Side-chain replacements in a nanobody directed at elongation factor P

The nanobody covers a surface of Hydrogenobaculum sp. elongation factor P built mostly from strands and loops, where nonpolar side chains lie among polar and charged ones. All structures and changes in binding described here are computed, not measured.

Target sequence: MAEKIDINRIQRDMFIEYKGEPYRVVDYDHVKPGKGQAFVRVKAKNMNTGNAIEITYKSSDSIELADFEQVFAEFSYKDADEYHFLTQNTHEMISINAEDIKEEAKFLKEGMTVVVFIYKNKPIGIELPKAVELEVIETDPGFKGDTAAGGSKPAKLETGAVIQVPFFINEGDIVKVDTRTGQYLERLDRAQKK

Starting binder sequence: QVQLQESGGGLVQAGGSLRLSCTTSGFINNSFSISWFRQAPGEEREFVGEILSRGRPTRYADSVKGRFTISRDNAKNTFYLQMNSLKTEDTAVYYCARSSRFLDPDDNDDDIPWGQGTQVTVSS

Predicted structure:
Amino acid sequence: MAEKIDINRIQRDMFIEYKGEPYRVVDYDHVKPGKGQAFVRVKAKNMNTGNAIEITYKSSDSIELADFEQVFAEFSYKDADEYHFLTQNTHEMISINAEDIKEEAKFLKEGMTVVVFIYKNKPIGIELPKAVELEVIETDPGFKGDTAAGGSKPAKLETGAVIQVPFFINEGDIVKVDTRTGQYLERLDRAQKK
Amino acid sequence: QVQLQESGGGLVQAGGSLRLSCTTSGFINNSFSISWFRQAPGEEREFVGEILSRGRPTRYADSVKGRFTISRDNAKNTFYLQMNSLKTEDTAVYYCARSSRFLDPDDNDDDIPWGQGTQVTVSS
């Protein structure tokens, strides 16, 4: 049976059910007009399509929680159409269409642990760690004076993704990257990588 | 901001058991995980285990797998770390943390409000 909550319990990052589809709450705003009923505006992202919408719930409405299962899995390999993951506890294979995770796949490296989202018994997406450590495989050489403009340069990561990095970053460096924004966070000391 | 409070630590003999509690001040929705970490003096904070928002699945560090179990009280905002077959190496301050993703204490994540933790001391 679907779990329902009142509008006062909405939180960022909740999974909700709306018109038969699962959404993740991105943001919300409670509105208490001087006249009329209180309501909440919810910005949510469709988990199947990635499309963002805005939903208005009145104080008399209930918000239905999406019935997601979540499993820890390790990325094993990719073929032409799918990414394949092994669950950490049961070693079962979970396969996800590449088109469903193409943005996440930019930072996905073999052996990486992820959370797989399962909705109505189908794997529909993954969540990467907030930050991941990846090697830079291509970038222009840095120059000592290049930081004067506060600039950055493109760097290609071992996963194929291109991000912006400070000029002091070189090929072979290990960088920490925010997987939600694609932002460079820091360069890692090689001793920490053990 | 959600606040987490660790409790249940103490002194226990090797081979014994102890149950730690992690109580949250806020509503736990379906998007969060709760993680346990520990820190021995002079060492960095070490991942112990993680439970996803719906009570399962769980994962554990190799050093505690099979001995520690994370669970949730469905009726309360409380998570538990059941520690069995304790070893002197398990002596540490234990912390719980809430995250919308995997936690990495070396990531300088400003959004993790670490508590004071609860001391577990395992004597031989």

Numbering is sequential along each chain and follows no antibody scheme. Each design is made from, and compared with, the reference: the best design so far, initially the starting binder.

(1) Asn29Phe, in CDR1, replaces a residue that hydrogen-bonds to target Gln11 and touches Met14, while Arg56Ser, in CDR2, replaces one that grazes target Gln70. Predicted affinity rises sharply, and this design becomes the reference. Neither new residue holds a steady contact, but the binder shifts, bringing its Ile28 against target Ile5 and Arg9 and bonding its Gly26 backbone to target Gln11. The benefit may be indirect, and neither replacement can be credited alone.

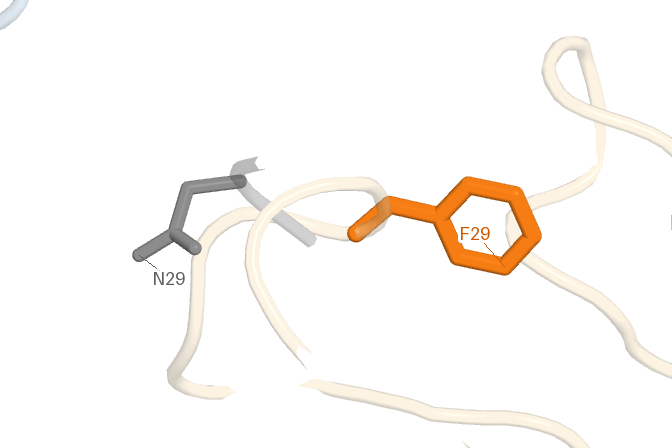
Asn29Phe, old binder overlaid on the new pose, with the old side chain gray, the new one orange and no target residue (otherwise blue) near enough to draw. Only one of the repeated predictions is pictured each time, with dashes for its possible hydrogen bonds; only those that persist from model to model count as bonds in the text.

(2) Phe32Ser alters a contact with target Gln11 and Met14, and Pro57Trp one with target Phe72. Modelled binding moves downward. In a shifted pose, binder Trp57 reaches target Val71, Phe72 and Asn89, while binder Ser32 only brushes target Gln70. Lost aromatic packing may contribute, but the two effects cannot be separated.

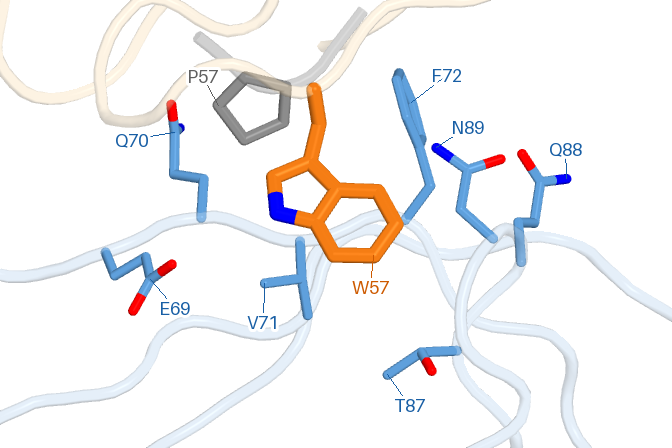
Pro57Trp with target Val71, Phe72 and Asn89.

(3) Leu52Pro changes a residue lying against target Gln70, Phe72 and Val115, and Arg101Leu one against target Glu127 and Arg180. The prediction is severely impaired binding. No reliable pose emerges, so contacts offer no explanation, though proline might distort CDR2.

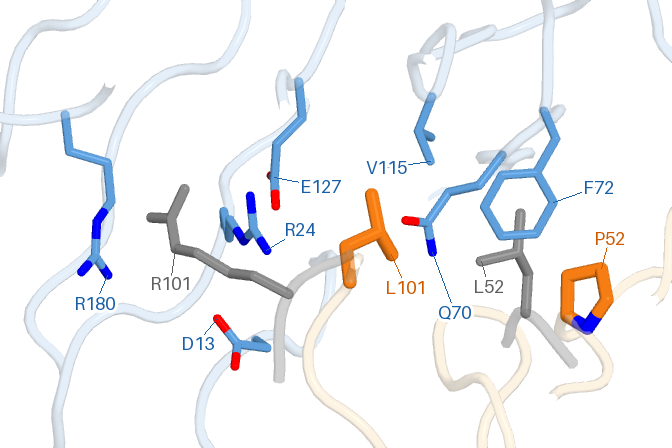
Leu52Pro and Arg101Leu with target Phe72, Val115, Glu127 and Arg180.

(4) Phe102Asp replaces a CDR3 ring covering a largely nonpolar target patch that includes Phe72, Val114, Val115 and Pro129. The computed consequence for complex formation is a large loss. The binder shifts, leaving its Asp102 against target Lys130 and Ala131, probably because a carboxylate is costly to bury in that patch.

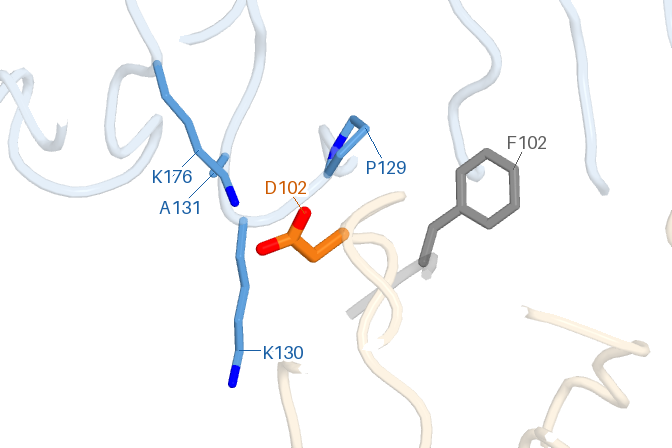
Phe102Asp, old binder overlaid on the new pose, with target Lys130 and Ala131.

(5) Phe102Met puts a flexible, nonpolar chain in place of the same ring. With it installed, the nanobody is expected to bind about equally well. Binder Met102 touches target Val115, Phe117 and Glu127, while binder Leu103 takes over target Phe72 and Thr113, plausibly compensating.

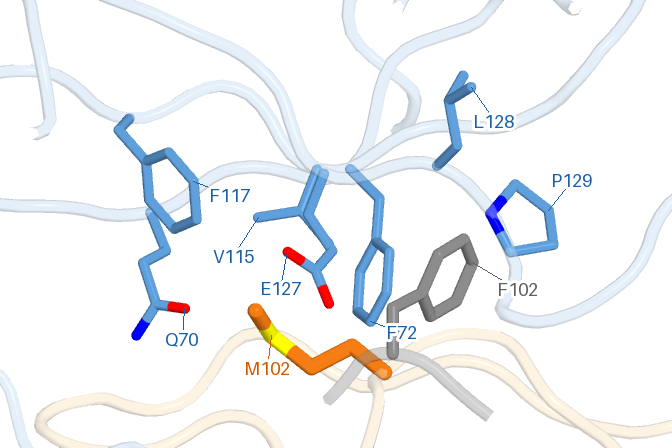
Phe102Met with target Val115, Phe117 and Glu127.

(6) Ser31Gly removes a side chain resting on target Met14. Predicted affinity falls. Binder Gly31 only skims target Phe15, Arg24 and Gln70, and binder Phe102 leaves target Phe72. Glycine may make CDR1 too mobile.

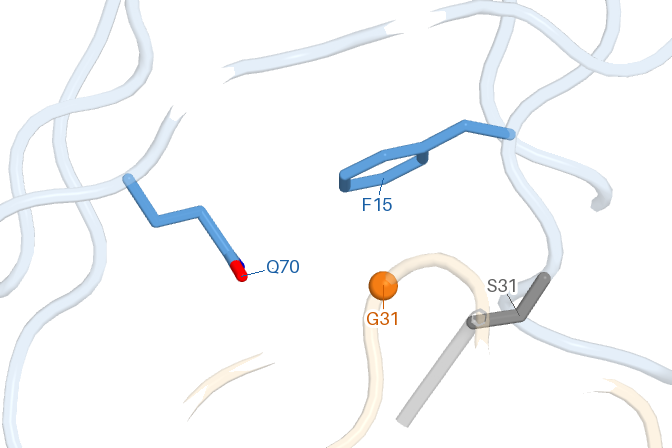
Ser31Gly, old binder overlaid on the new pose, with target Phe15 and Gln70.

(7) Gly26Tyr adds a ring where the backbone hydrogen-bonds to target Gln11. Per the model, binding moves steeply downward. The tyrosine touches Gln11 without that bond, the pose shifts, and binder Ile28 loses target Ile5, Arg9 and Met14. The loop may need a backbone shape that glycine adopts more easily.

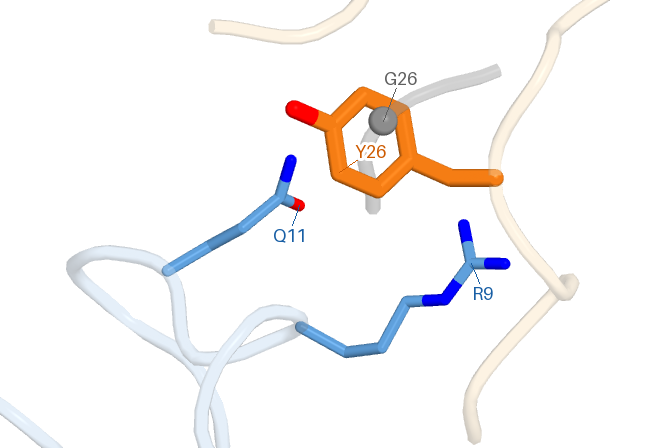
Gly26Tyr, old binder overlaid on the new pose, with target Arg9 and Gln11.

(8) Arg101Ser shortens a residue that touches target Glu127 but sits near the like charges of Arg24 and Arg180. The model returns essentially unaltered binding. In a shifted pose, the serine hydrogen-bonds to target Glu127. Relief from repulsion may offset lost packing.

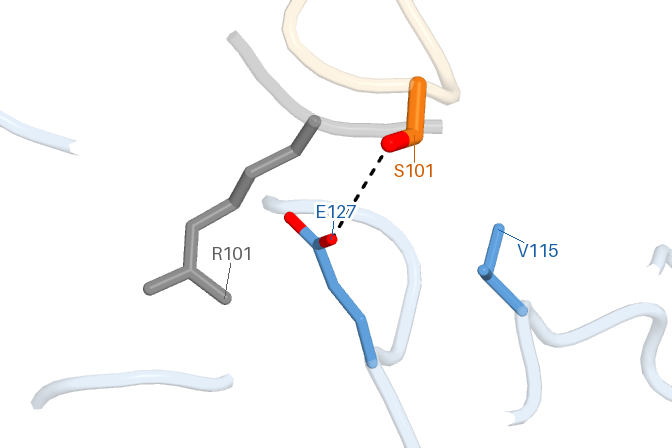
Arg101Ser, old binder overlaid on the new pose, with target Val115 and Glu127.

(9) Leu52Gln makes the residue against target Gln70, Phe72 and Val115 polar, and Asp104Trp replaces the salt-bridge partner of target Lys130 and Arg180. The predicted effect on complex formation is a large loss. The binder cannot be placed with confidence, and either replacement could be responsible.

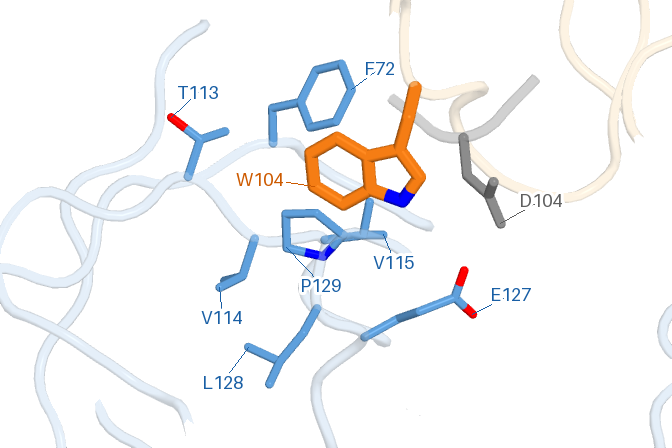
Asp104Trp, old binder overlaid on the new pose, with target Phe72, Val115 and Pro129.

(10) Phe102Pro exchanges the aromatic ring on the target's Phe72 and Val115 patch for a small, rigid one. The resulting binder is predicted to be superior and becomes the reference. Its Pro102 touches target Val115 and Glu127, and its Leu103 settles on target Phe72, Thr113 and Val114. Since Leu103 also moves in with methionine, proline's advantage may lie in stiffening the loop.

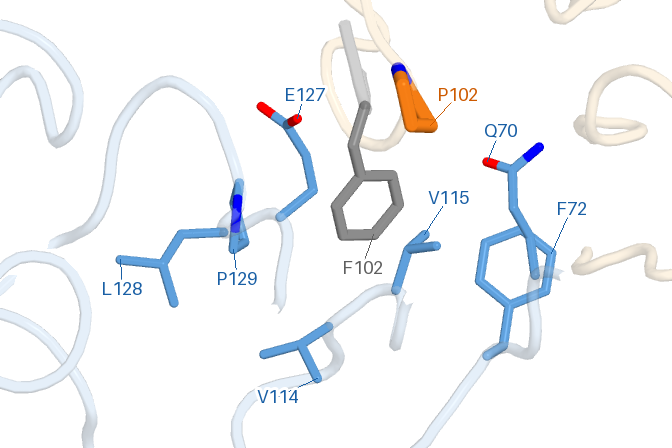
Phe102Pro with target Phe72, Val115 and Glu127.

(11) Arg101Ser recurs, now beside binder Pro102, where the arginine forms salt bridges with target Asp13 and Glu127. Computed affinity falls. The serine scarcely reaches target Glu127, Lys130 and Arg180. Those bridges, absent from the reference for design 8, may explain the different result.

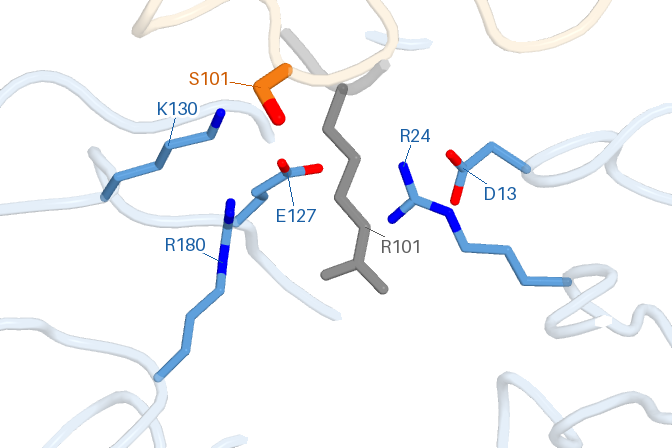
Arg101Ser with target Asp13, Glu127 and Arg180.

(12) Asp104Tyr replaces an acid paired with target Lys130. Binding moves downward in the model. The tyrosine lies against target Pro129, which apparently does not repay the lost charge pair.

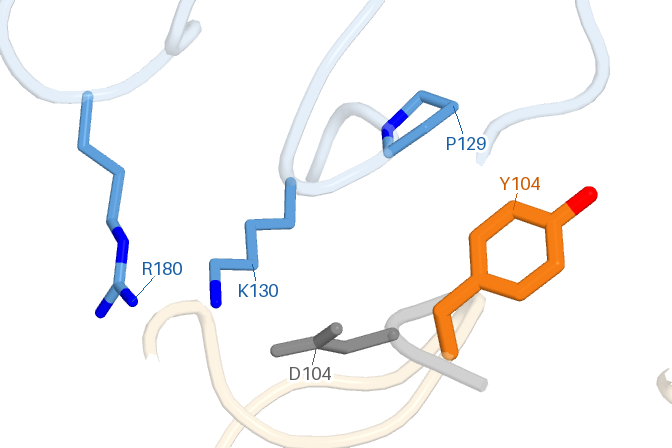
Asp104Tyr with target Pro129, Lys130 and Arg180.

(13) Thr58Trp enlarges a residue in marginal contact with target Phe72 and Gln88. The calculation gives greatly impaired binding. The tryptophan's backbone bonds to target Asn89, but binder Pro57 leaves target Phe72 and binder Ser53 loses its backbone bond to target Gln70. The bulk may unsettle CDR2.

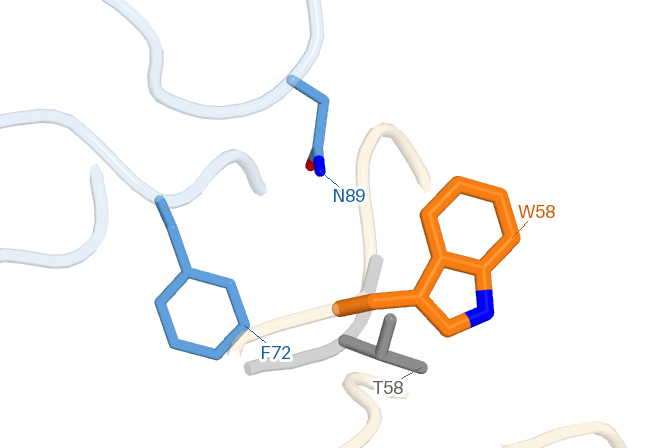
Thr58Trp with target Phe72 and Asn89.

(14) Phe32Ile substitutes a branched chain for the ring on target Gln11 and Met14. Modelled complex formation suffers a large loss. The isoleucine hardly reaches Gln11, and binder Leu52 loses target Val115. Nonpolar character alone seems insufficient without the ring's reach.

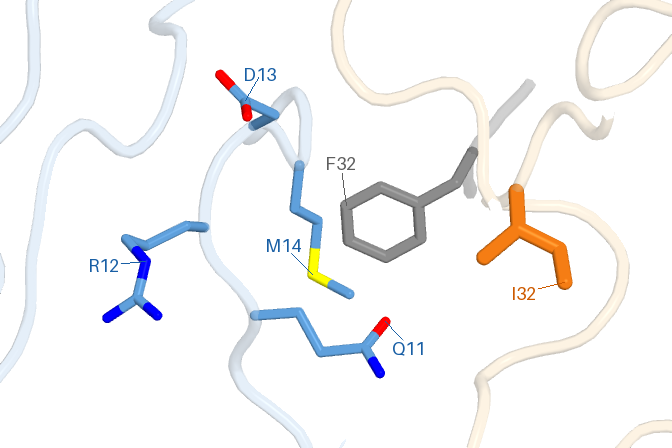
Phe32Ile with target Gln11 and Met14.

(15) Pro57Ser replaces a residue resting on target Phe72. This binder is expected to prove slightly superior and becomes the reference. Its Ser57 touches target Val71 and hydrogen-bonds to target Asn89 and the Phe72 backbone, while its Thr58 backbone also bonds to Asn89. These bonds probably just outweigh losses elsewhere, including the backbone bond from binder Ser53 to target Gln70.

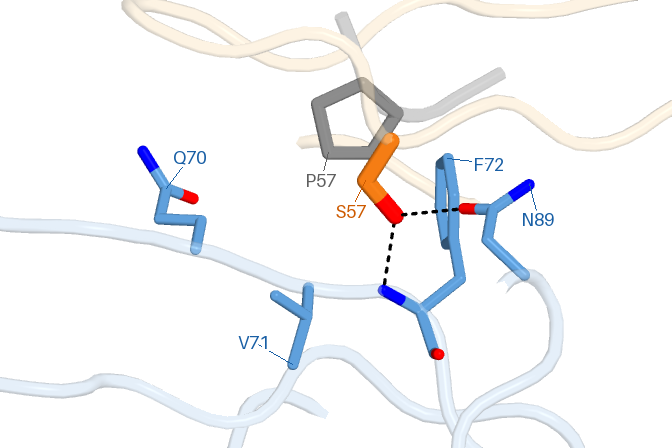
Pro57Ser with target Val71, Phe72 and Asn89.

(16) Arg54Lys changes a residue bonded to target Asp67 and the Ala66 backbone, and Ser100Thr one that grazes target Asp13. Predicted affinity stays about level. The lysine keeps the Asp67 salt bridge and trades the backbone bond for contact with target Glu69, while the threonine rests on Asp13. These conservative changes seem to preserve the local chemistry.

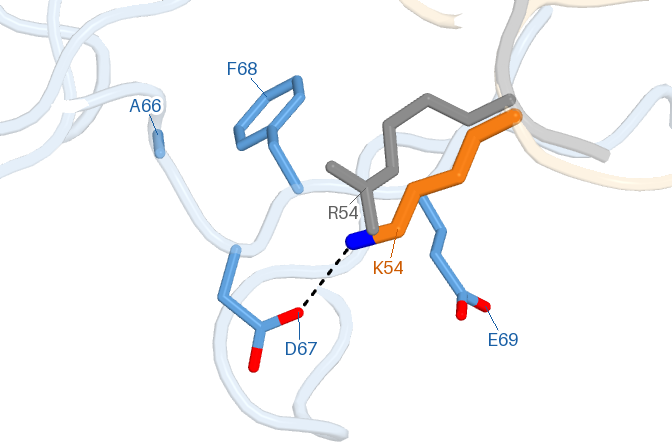
Arg54Lys with target Ala66, Asp67 and Glu69.

(17) Ile28Trp enlarges a residue nestled among target Ile5, Arg9, Met14 and Leu65. Per the model, binding moves downward. The pose shifts, the tryptophan finds no stable contact, and binder Phe27 meets target Ile5 and Arg9 instead. The indole is probably too large for this site.

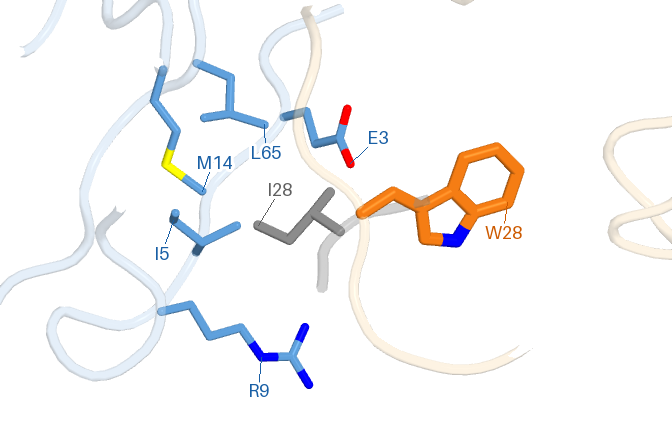
Ile28Trp with target Ile5, Arg9, Met14 and Leu65.

(18) Arg101Thr replaces an arginine that now bridges to target Asp13, but no longer Glu127, and still lies against Arg24 and Arg180. The prediction is roughly unaltered binding. The threonine touches target Lys130, and binder Pro102 gains target Phe72. As in design 8, the arginine's attractions and repulsions may nearly cancel.

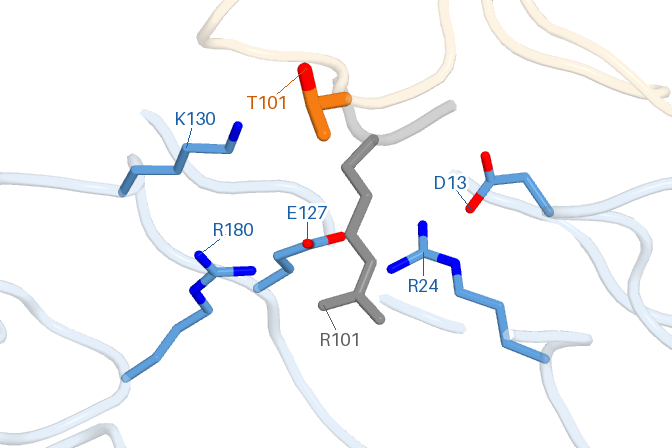
Arg101Thr with target Asp13, Arg24, Lys130 and Arg180.

(19) Ile28Tyr brings a phenol to the position touching target Ile5, Arg9, Met14 and Leu65. With it installed, the binder is predicted to be about equivalent. The tyrosine loses Arg9, keeps the other contacts and hydrogen-bonds to target Glu3. A single ring evidently fits where tryptophan does not.

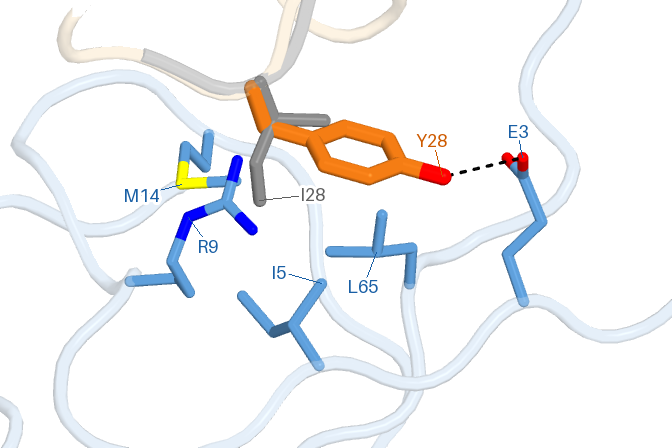
Ile28Tyr with target Glu3, Ile5, Met14 and Leu65.

The best design overall is design 15, carrying Asn29Phe, Arg56Ser, Pro57Ser and Phe102Pro. It is predicted to bind far better than the start, and its interface is modelled with confidence.

Final binder sequence: QVQLQESGGGLVQAGGSLRLSCTTSGFIFNSFSISWFRQAPGEEREFVGEILSRGSSTRYADSVKGRFTISRDNAKNTFYLQMNSLKTEDTAVYYCARSSRPLDPDDNDDDIPWGQGTQVTVSS

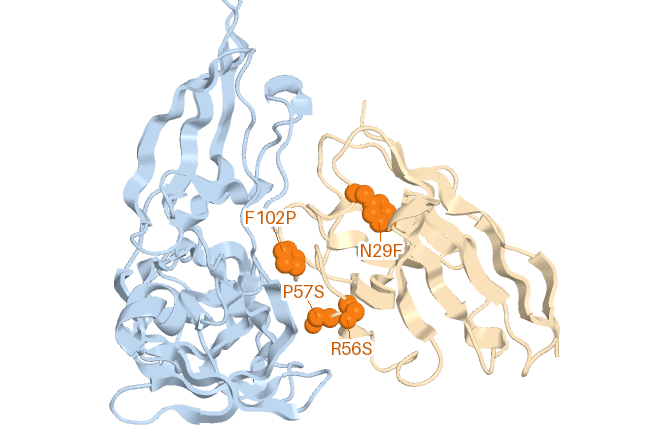
The final complex, with the target pale blue, the binder pale orange and side chains that differ from the start as orange spheres.

The predictions favor a binder that covers two nonpolar areas of the target. Around target Ile5, Met14 and Leu65, they favor isoleucine or tyrosine at binder position 28 and phenylalanine at 32, supported by binder Gly26 and Ser31. Around target Phe72 and Val115, they favor binder Leu52 and Leu103, with a rigid proline at 102. At the margins, polar side chains suit: binder Ser57 toward target Asn89, a positive charge at binder 54 toward target Asp67, and binder Asp104 near target Lys130. Binder Arg101 appears to matter only when it bridges both target Asp13 and Glu127.

In the binder, the predictions disfavor aspartate at 102, tryptophan at 28 or 58, tyrosine at 26 or 104, glycine at 31 and isoleucine at 32. Replacing Leu52 also looks risky, although it is never changed alone.